# Side-chain requirements of a minibinder against phosphopantetheine adenylyltransferase

This site on phosphopantetheine adenylyltransferase from Actinomycetes poses a mixed chemical problem. A strand edge offers backbone hydrogen bonds, while the surrounding helices and loops present hydrophobic side chains interspersed with charged ones. A binder must cover the nonpolar surface without stranding polar groups away from water.

Target sequence: MREQATLAVCAGSFDPVTPGHLDVIIRAAGLFDRVIALVAVNPAKEGRHPIPRRVAMLREELSHPRVTVDSWDGLLVDYCRKVGADVLVRGVRTHADVAQELSMAEMNLAVAGVRTVFLPTSPGLGHVSSTLVTELGDSDGGAAAPA

Starting minibinder, 63 residues: DSLLDLFPGLRFEPKERIDVNGEYIIDIYDGISKKGRRYMVIVISLPRNFEPIAIILIELPPN

Backbone model:
């Protein structure tokens, strides 16, 4: 039997939060028992809004019993270990985005035991198996992909 | 064990498995929620361990 509720983290700069960000968070809340919307600090970039303001904007827009808002100024993997996250949720636009993020997903699993769930943010990903195979194969060796 | 544990509200029906040049295994499932929402669930795994590293969850239109 399952012994624990699943915990998902939706991380982003949220500077400011957009309807697309909210859509991903709310879809995650429909899939997992608890969701943290995490305002992640990127030390390499100037933000438009201070972190407490970004957190406040998220809290104003999110009124969902499964969603809490937090912020973090360290490495995402350290946060995931700290809170015991089972899943990272990421919005993706294209299959190429997924292919480019697989090495990070592999590292996050190895380091923090967290799996990555990608949620499409664009229409038209309905036939992803052949396109995804092509992107993951990325060489002419994509011969296993359907024509 | 692990697929159901990630998505306690979904039932999964296997559909297809693809080996990507020996680097990844892609498993495709139909997913159905208790409320009847339909999904395409794409699981990407490493072949050596068969451990899922990433999942793409695509909600399908009602039609």
């Amino acid at each position: 039997m399952r012994e624990q509720a699943t915990l998902a983290v939706c991380a982003g700069s949220f500077d400011p939060v957009t309807p697309g960000h909210l859509d991903v968070i709310i879809r995650a809340a429909g899939l997992f028992d608890r969701v943290i919307a995490l305002v992640a600090v990127n030390p390499a970039k100037e933000g438009r809004h201070p972190i407490p303001r970004r957190v406040a904007m998220l809290r104003e827009e999110l009124s969902h019993p499964r969603v809490t808002v937090d912020s973090w100024d360290g490495l995402l993997v350290d946060y995931c270990r700290k809170v015991g996250a089972d899943v990272l949720v990421r919005g993706v636009r294209t299959h190429a985005d997924v292919a480019q993020e697989l090495s990070m997903a592999e590292m996050n699993l190895a380091v923090a035991g967290v799996r990555t769930v990608f949620l499409p943010t664009s229409p038209g990903l309905g036939h992803v198996s052949s396109t995804l195979v092509t992107e993951l194969g990325d060489s002419d060796g994509g011969a296993a992909a359907p024509a | 064990d692990s697929l159901l544990d990630l998505f306690p509200g979904l039932r999964f029906e296997p559909k297809e498995r693809i080996d990507v040049n020996g680097e990844y295994i892609i498993d495709i499932y139909d997913g159905i929620s208790k409320k009847g929402r339909r999904y395409m669930v794409i699981v990407i795994s490493l072949p050596r361990n068969f451990e899922p590293i990433a999942i793409i969850l695509i909600e399908l239109p009602p039609n």

The binder's fourth strand pairs with the target backbone at Thr116 and Phe118. Its other strands reach target Leu102, Val128 and Leu136, and its helix and the following loop lie against target Val87 and Phe32. All structures and effects on binding are computed predictions rather than measurements. Each mutant is compared with the parent, the best design up to that point.

1. With I58R, affinity for the target is predicted to stay put, and the parent is kept. Binder Ile58, on the fourth strand, rests against target Pro120. Arginine keeps that contact and reaches Pro123, so its aliphatic stem may stand in for isoleucine.

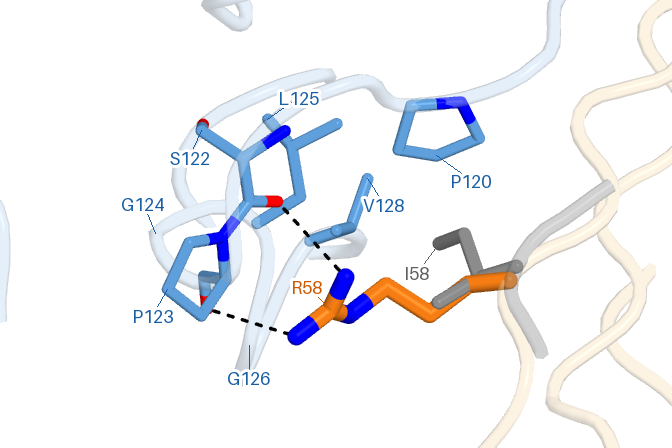
I58R near target Pro120, Pro123 and Gly126, with the old side chain gray, the new one orange and target residues blue. These views use one predicted model apiece and draw its polar contacts as dashes; the text counts only contacts that most of the models share.

2. Per the model, L4Q probably enhances recognition of the target, and this mutant becomes the parent. Neither side chain at this helix position makes a lasting target contact. Elsewhere, binder Ile53 gains target Leu102 and binder Ile55 gains target Val117. Glutamine may suit a position outside the interface, but the contacts offer no direct explanation.

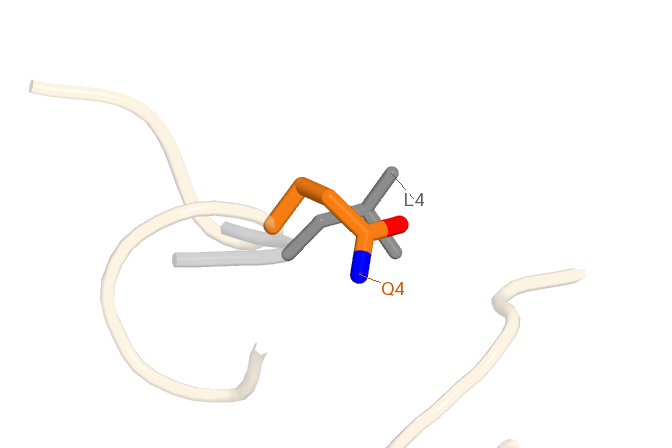
L4Q, with no target residue near enough to be drawn.

3. Due to I26L, the modelled interaction is reinforced, and the mutation is carried forward. On the second strand, leucine keeps isoleucine's contacts with target Leu132 and Leu136 but gives up Val133, while binder Met40 gains target Val128. Moving the side-chain branch away from the backbone may let the sheet settle better on this nonpolar patch.

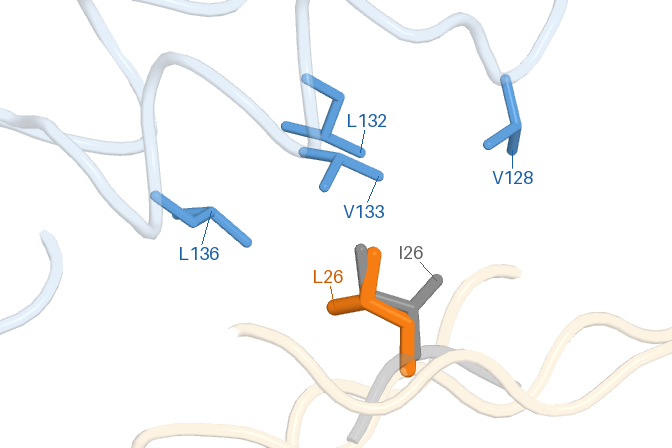
I26L with target Val128, Leu132, Val133 and Leu136.

4. Under L6Q, predicted affinity moves sharply downward, and the parent stands. Leu6, in the binder's helix, only grazes target Thr6, Phe32, Val87 and Arg115. Glutamine still brushes the last three, and binder Ile55 loses target Val117. The penalty exceeds what such light contacts suggest, perhaps because an amide is poorly accommodated beside valine and phenylalanine.

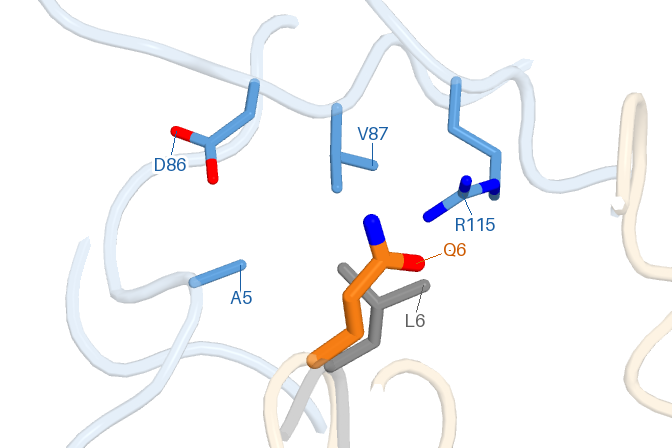
L6Q with target Asp86, Val87 and Arg115.

5. The L46N, A54W and I56Q mutant is predicted to bind far less strongly and is dropped. In the parent, third-strand Leu46 skims target Glu106, while fourth-strand Ala54 and Ile56 both meet target Phe118, with Ile56 also reaching target Val98. The mutant cannot be placed reliably on the target. Crowding by tryptophan and loss of nonpolar surface are plausible causes, but no single mutation can be blamed.

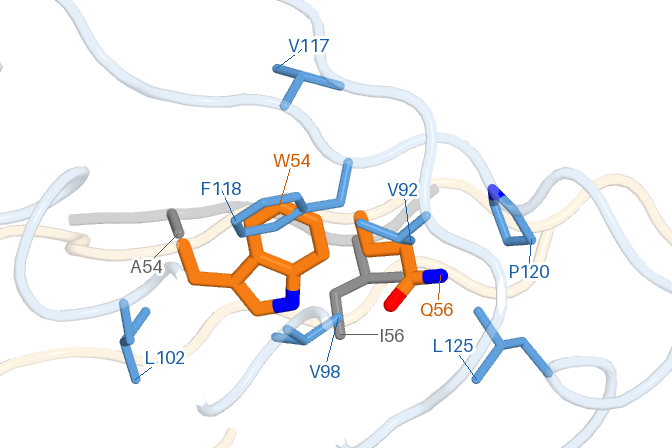
A54W and I56Q, overlaid on the parent's pose, near target Val98, Leu102 and Phe118.

6. With L46A, affinity is expected to hold steady, so the parent remains. Alanine loses the marginal contact with target Glu106. Binder Ile53 trades target Leu109 for Ala105, and binder Ala54 gains target Thr116. A large side chain at position 46 appears dispensable.

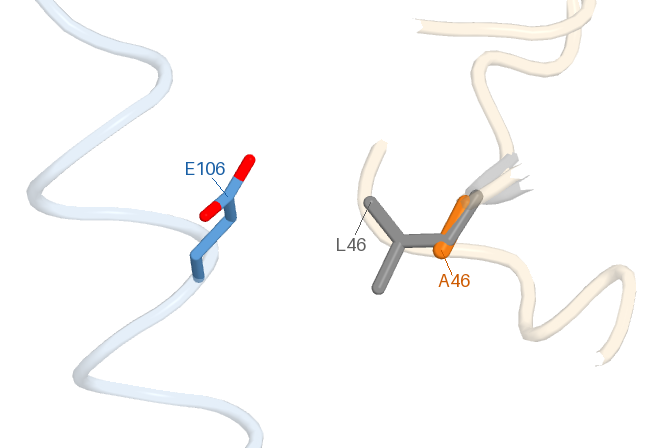
L46A beside target Glu106.

7. Per the model, R11T, K15R and N21D together probably leave recognition intact, and none is retained. Positions 11 and 15, on the first strand, have no persistent target contact before or after. Loop position 21 just reaches target Gly137 as either amide or acid, consistent with a peripheral role.

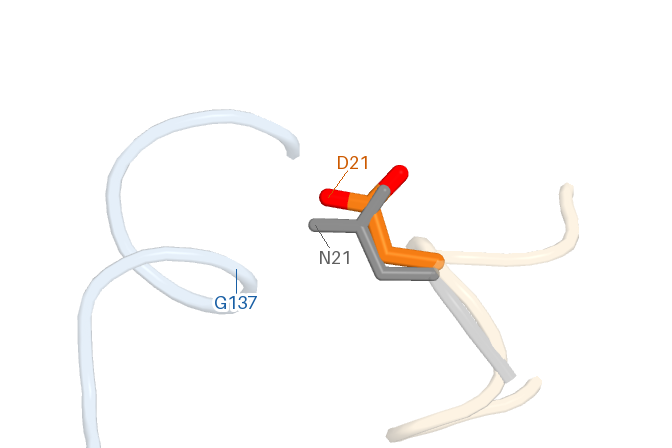
N21D beside target Gly137.

8. After M40Y, the computed interaction is undisturbed, and the parent keeps methionine. Both side chains lie against target Val128 from the third strand, suggesting room for a ring. A salt bridge also forms between binder Glu51 and target Arg115, without evident net benefit.

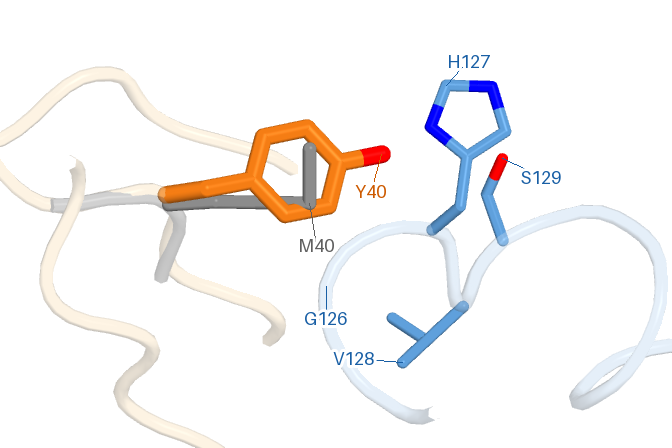
M40Y with target His127, Val128 and Ser129.

9. Under I53D, modelled affinity falls steeply, and the mutant is discarded. Ile53, on the pairing strand, sits against target Leu102, Glu106 and Leu109. Aspartate loses both leucines and puts its negative charge near Glu106, so lost packing and repulsion probably combine. Binder Glu51 gains the salt bridge to target Arg115 but leaves Leu109.

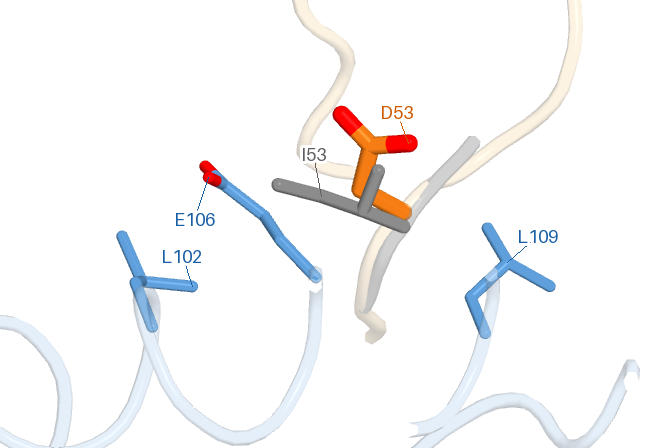
I53D with target Leu102, Glu106 and Leu109.

10. The F7V mutant is predicted to bind about as strongly as the parent, which is kept. Phe7, in the loop after the binder's helix, contacts target Phe32 and Val117, whereas valine contacts Leu31 and Phe32. Binder Leu57 loses target Leu31. Binder Asp5 gains a salt bridge to target Arg2 and a backbone hydrogen bond to target Thr6, which may offset the lost ring.

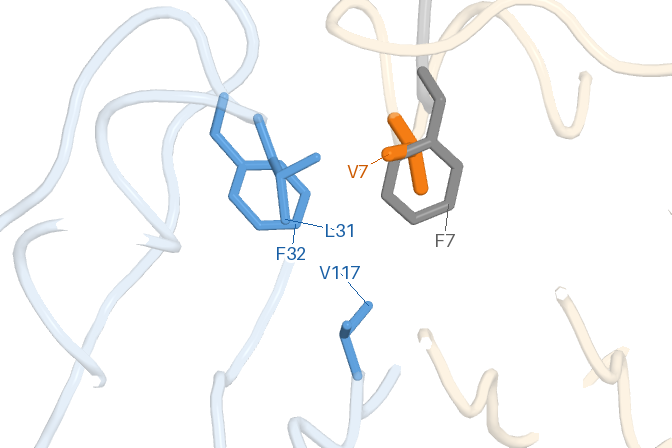
F7V with target Leu31, Phe32 and Val117.

11. With F7Y, affinity is expected to decrease greatly, so Phe7 stays. Tyrosine still meets target Phe32 and Val117, but binder Leu26, Met40 and Ile55 lose target Leu132, Val128 and Val117, respectively. Since valine is tolerated, the likely problem is the added hydroxyl, whose polarity or length may shift the binder.

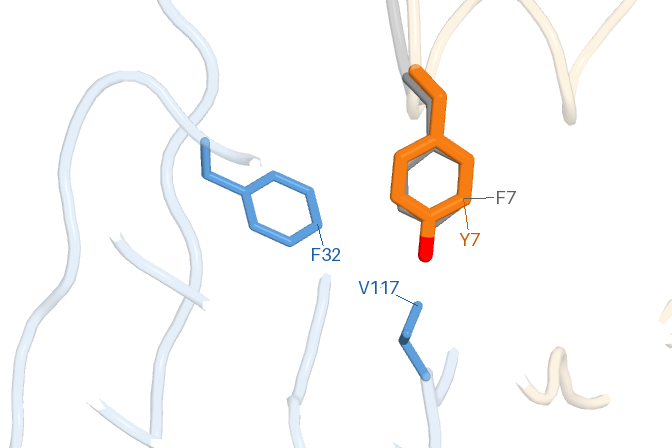
F7Y with target Phe32 and Val117.

12. Per the model, L10W probably enhances recognition, giving a new parent. Leucine at this loop position has no stable target contact, while the larger indole reaches target Leu31. Target Val117 exchanges binder Phe7 and Ile55 for Leu57, and binder Ile56 gains target Pro120. Added nonpolar coverage plausibly accounts for the gain.

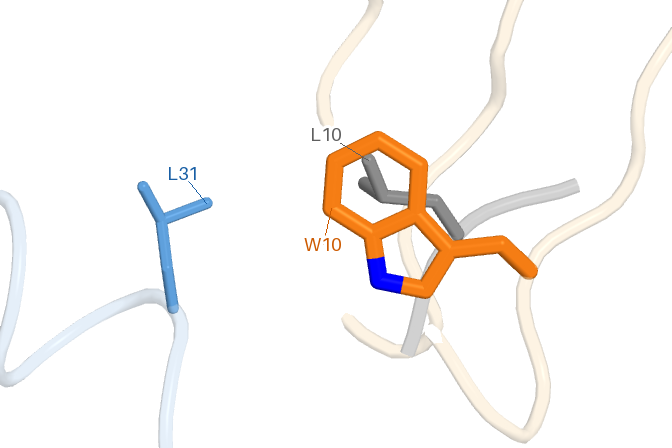
L10W beside target Leu31.

13. After Y39W, the predicted interaction is essentially unchanged, and the mutation is not kept. Either aromatic residue on the third strand contacts target Leu31. The larger ring finds no new partner, which may be why it adds nothing.

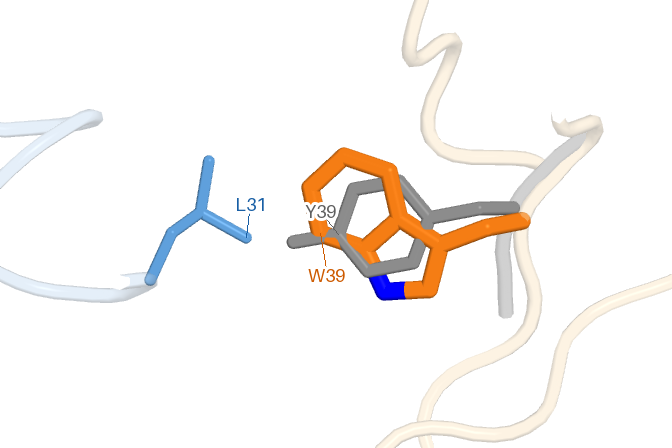
Y39W beside target Leu31.

14. Under K15V, M40E and L46P, computed affinity hardly moves, and the parent stands. Position 15 stays off the target, and proline at 46 loses target Glu106. Binder Met40 packs against target His127 and Val128, whereas glutamate hydrogen-bonds to His127 and the Val128 backbone. These bonds may balance the loss of target Leu109 by binder Glu51 and Ile53, though the effects cannot be separated.

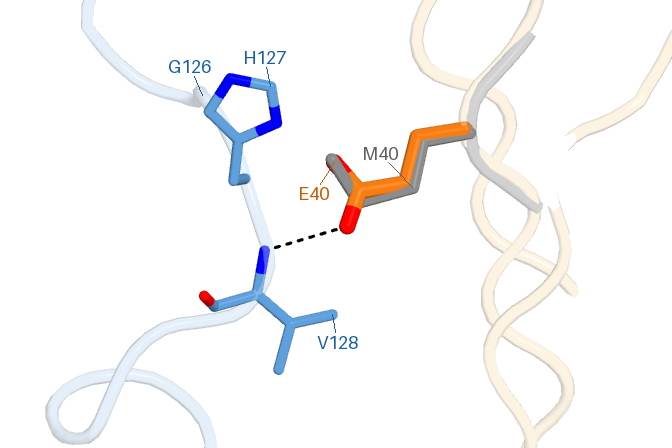
M40E with target Gly126, His127 and Val128.

15. The D1S, S2V and P47A mutant is predicted to bind more strongly and becomes the parent. Unlike serine, Val2 in the binder's helix lies against target Arg115, possibly along its aliphatic stem. Loop positions 1 and 47 still make no sustained contact, but binder Arg48 gains a salt bridge to target Glu106. Binder Leu6 and Ile56 lose target Arg115 and Pro120, respectively. The credit belongs to the three mutations as a set.

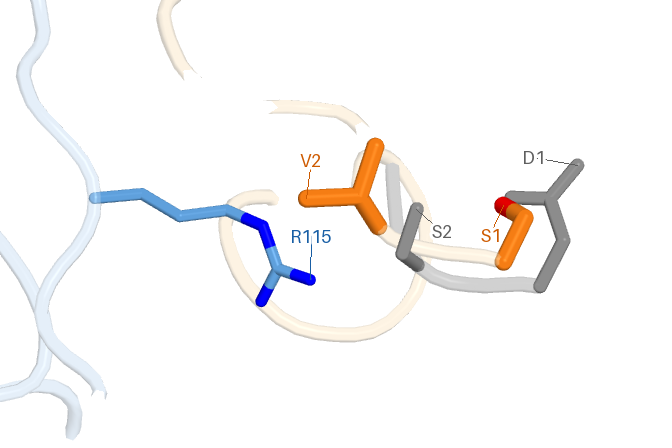
S2V and D1S with target Arg115.

16. With D5T, affinity is expected to stay level, and Asp5 is retained. Both residues at this helix position touch target Thr6 only lightly, so the charge appears to matter little.

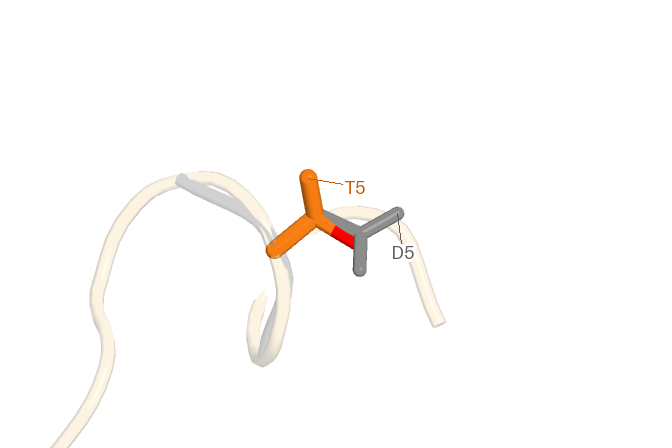
D5T, with no target residue close enough to be shown.

17. Per the model, N21D, Y39W and R48K probably leave recognition intact, and the parent is unchanged. Binder Asp21 still grazes target Gly137 but no longer Ala143, and binder Trp39 keeps target Leu31. Lysine at 48 loses the salt bridge to target Glu106, suggesting that this pairing is not essential.

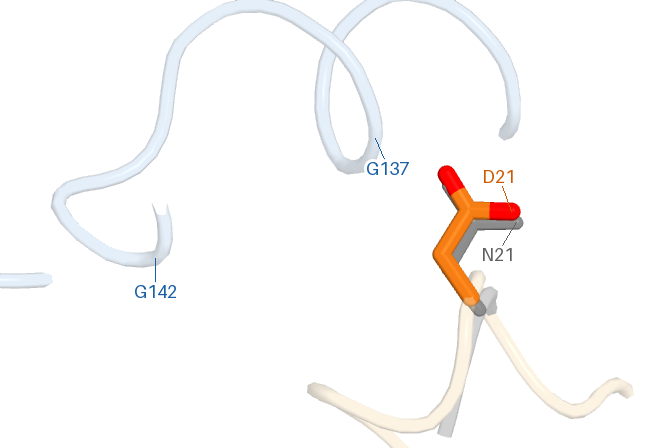
N21D with target Gly137 and Gly142.

18. Due to I44E, E51V and I53L, the modelled interaction is severely undermined, and the mutant is dropped. On the third strand, glutamate replaces isoleucine against target Leu102. On the fourth, Val51 loses the salt bridge to target Arg115 and most of the contact with Leu109. Binder Leu53 keeps target Glu106 but loses Leu109 and the backbone hydrogen bond with Thr116, and binder Pro52 loses its backbone bond to target Arg115. Charge on a nonpolar patch and frayed strand pairing are likely causes, although no mutation is isolated.

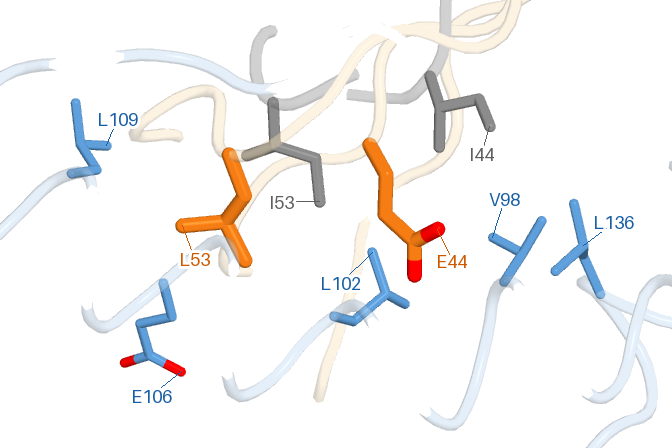
I53L and I44E with target Leu102, Glu106, Leu109 and Leu136.

The best design overall is mutant 15, which carries D1S, S2V, L4Q, L10W, I26L and P47A. It is predicted to bind far more strongly than the starting design, through a well-defined interface.

Final sequence: SVLQDLFPGWRFEPKERIDVNGEYILDIYDGISKKGRRYMVIVISLARNFEPIAIILIELPPN

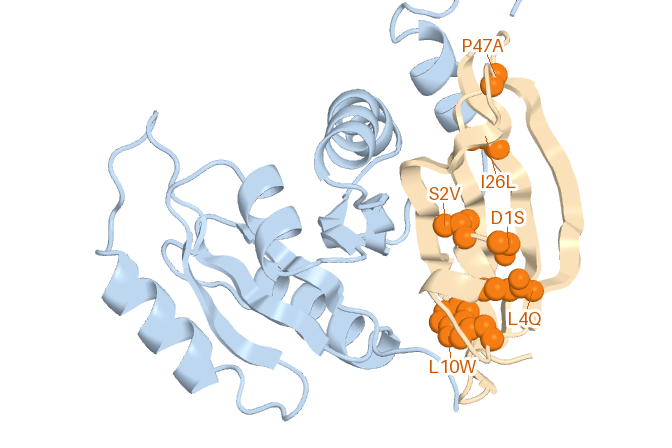
The final complex, with the target pale blue, the binder pale orange and side chains that differ from the start as orange spheres.

The predictions favor a binder whose fourth strand pairs with target Thr116 and Phe118 and is surrounded by nonpolar side chains. Binder Ile53 covers target Leu109, binder Ala54 and Ile56 meet target Phe118, and binder Ile44 meets target Leu102, although only position 53 among these is tested alone. Around this core, the predictions favor leucine at binder position 6 near target Val87, phenylalanine or valine at 7 against target Phe32, tryptophan at 10 against target Leu31, and leucine at 26 against target Leu136. Binder Gln4 is also favored, as are Ser1, Val2 and Ala47 together.

Binder positions 5, 21, 39, 40, 46 and 58 tolerate the substitutions tried, and salt bridges appear secondary. The changes to avoid, as modelled, are a negative charge facing target Glu106, polar groups at binder positions 6 and 7, and combinations that bring polarity or bulk into the hydrophobic core or loosen the strand pairing.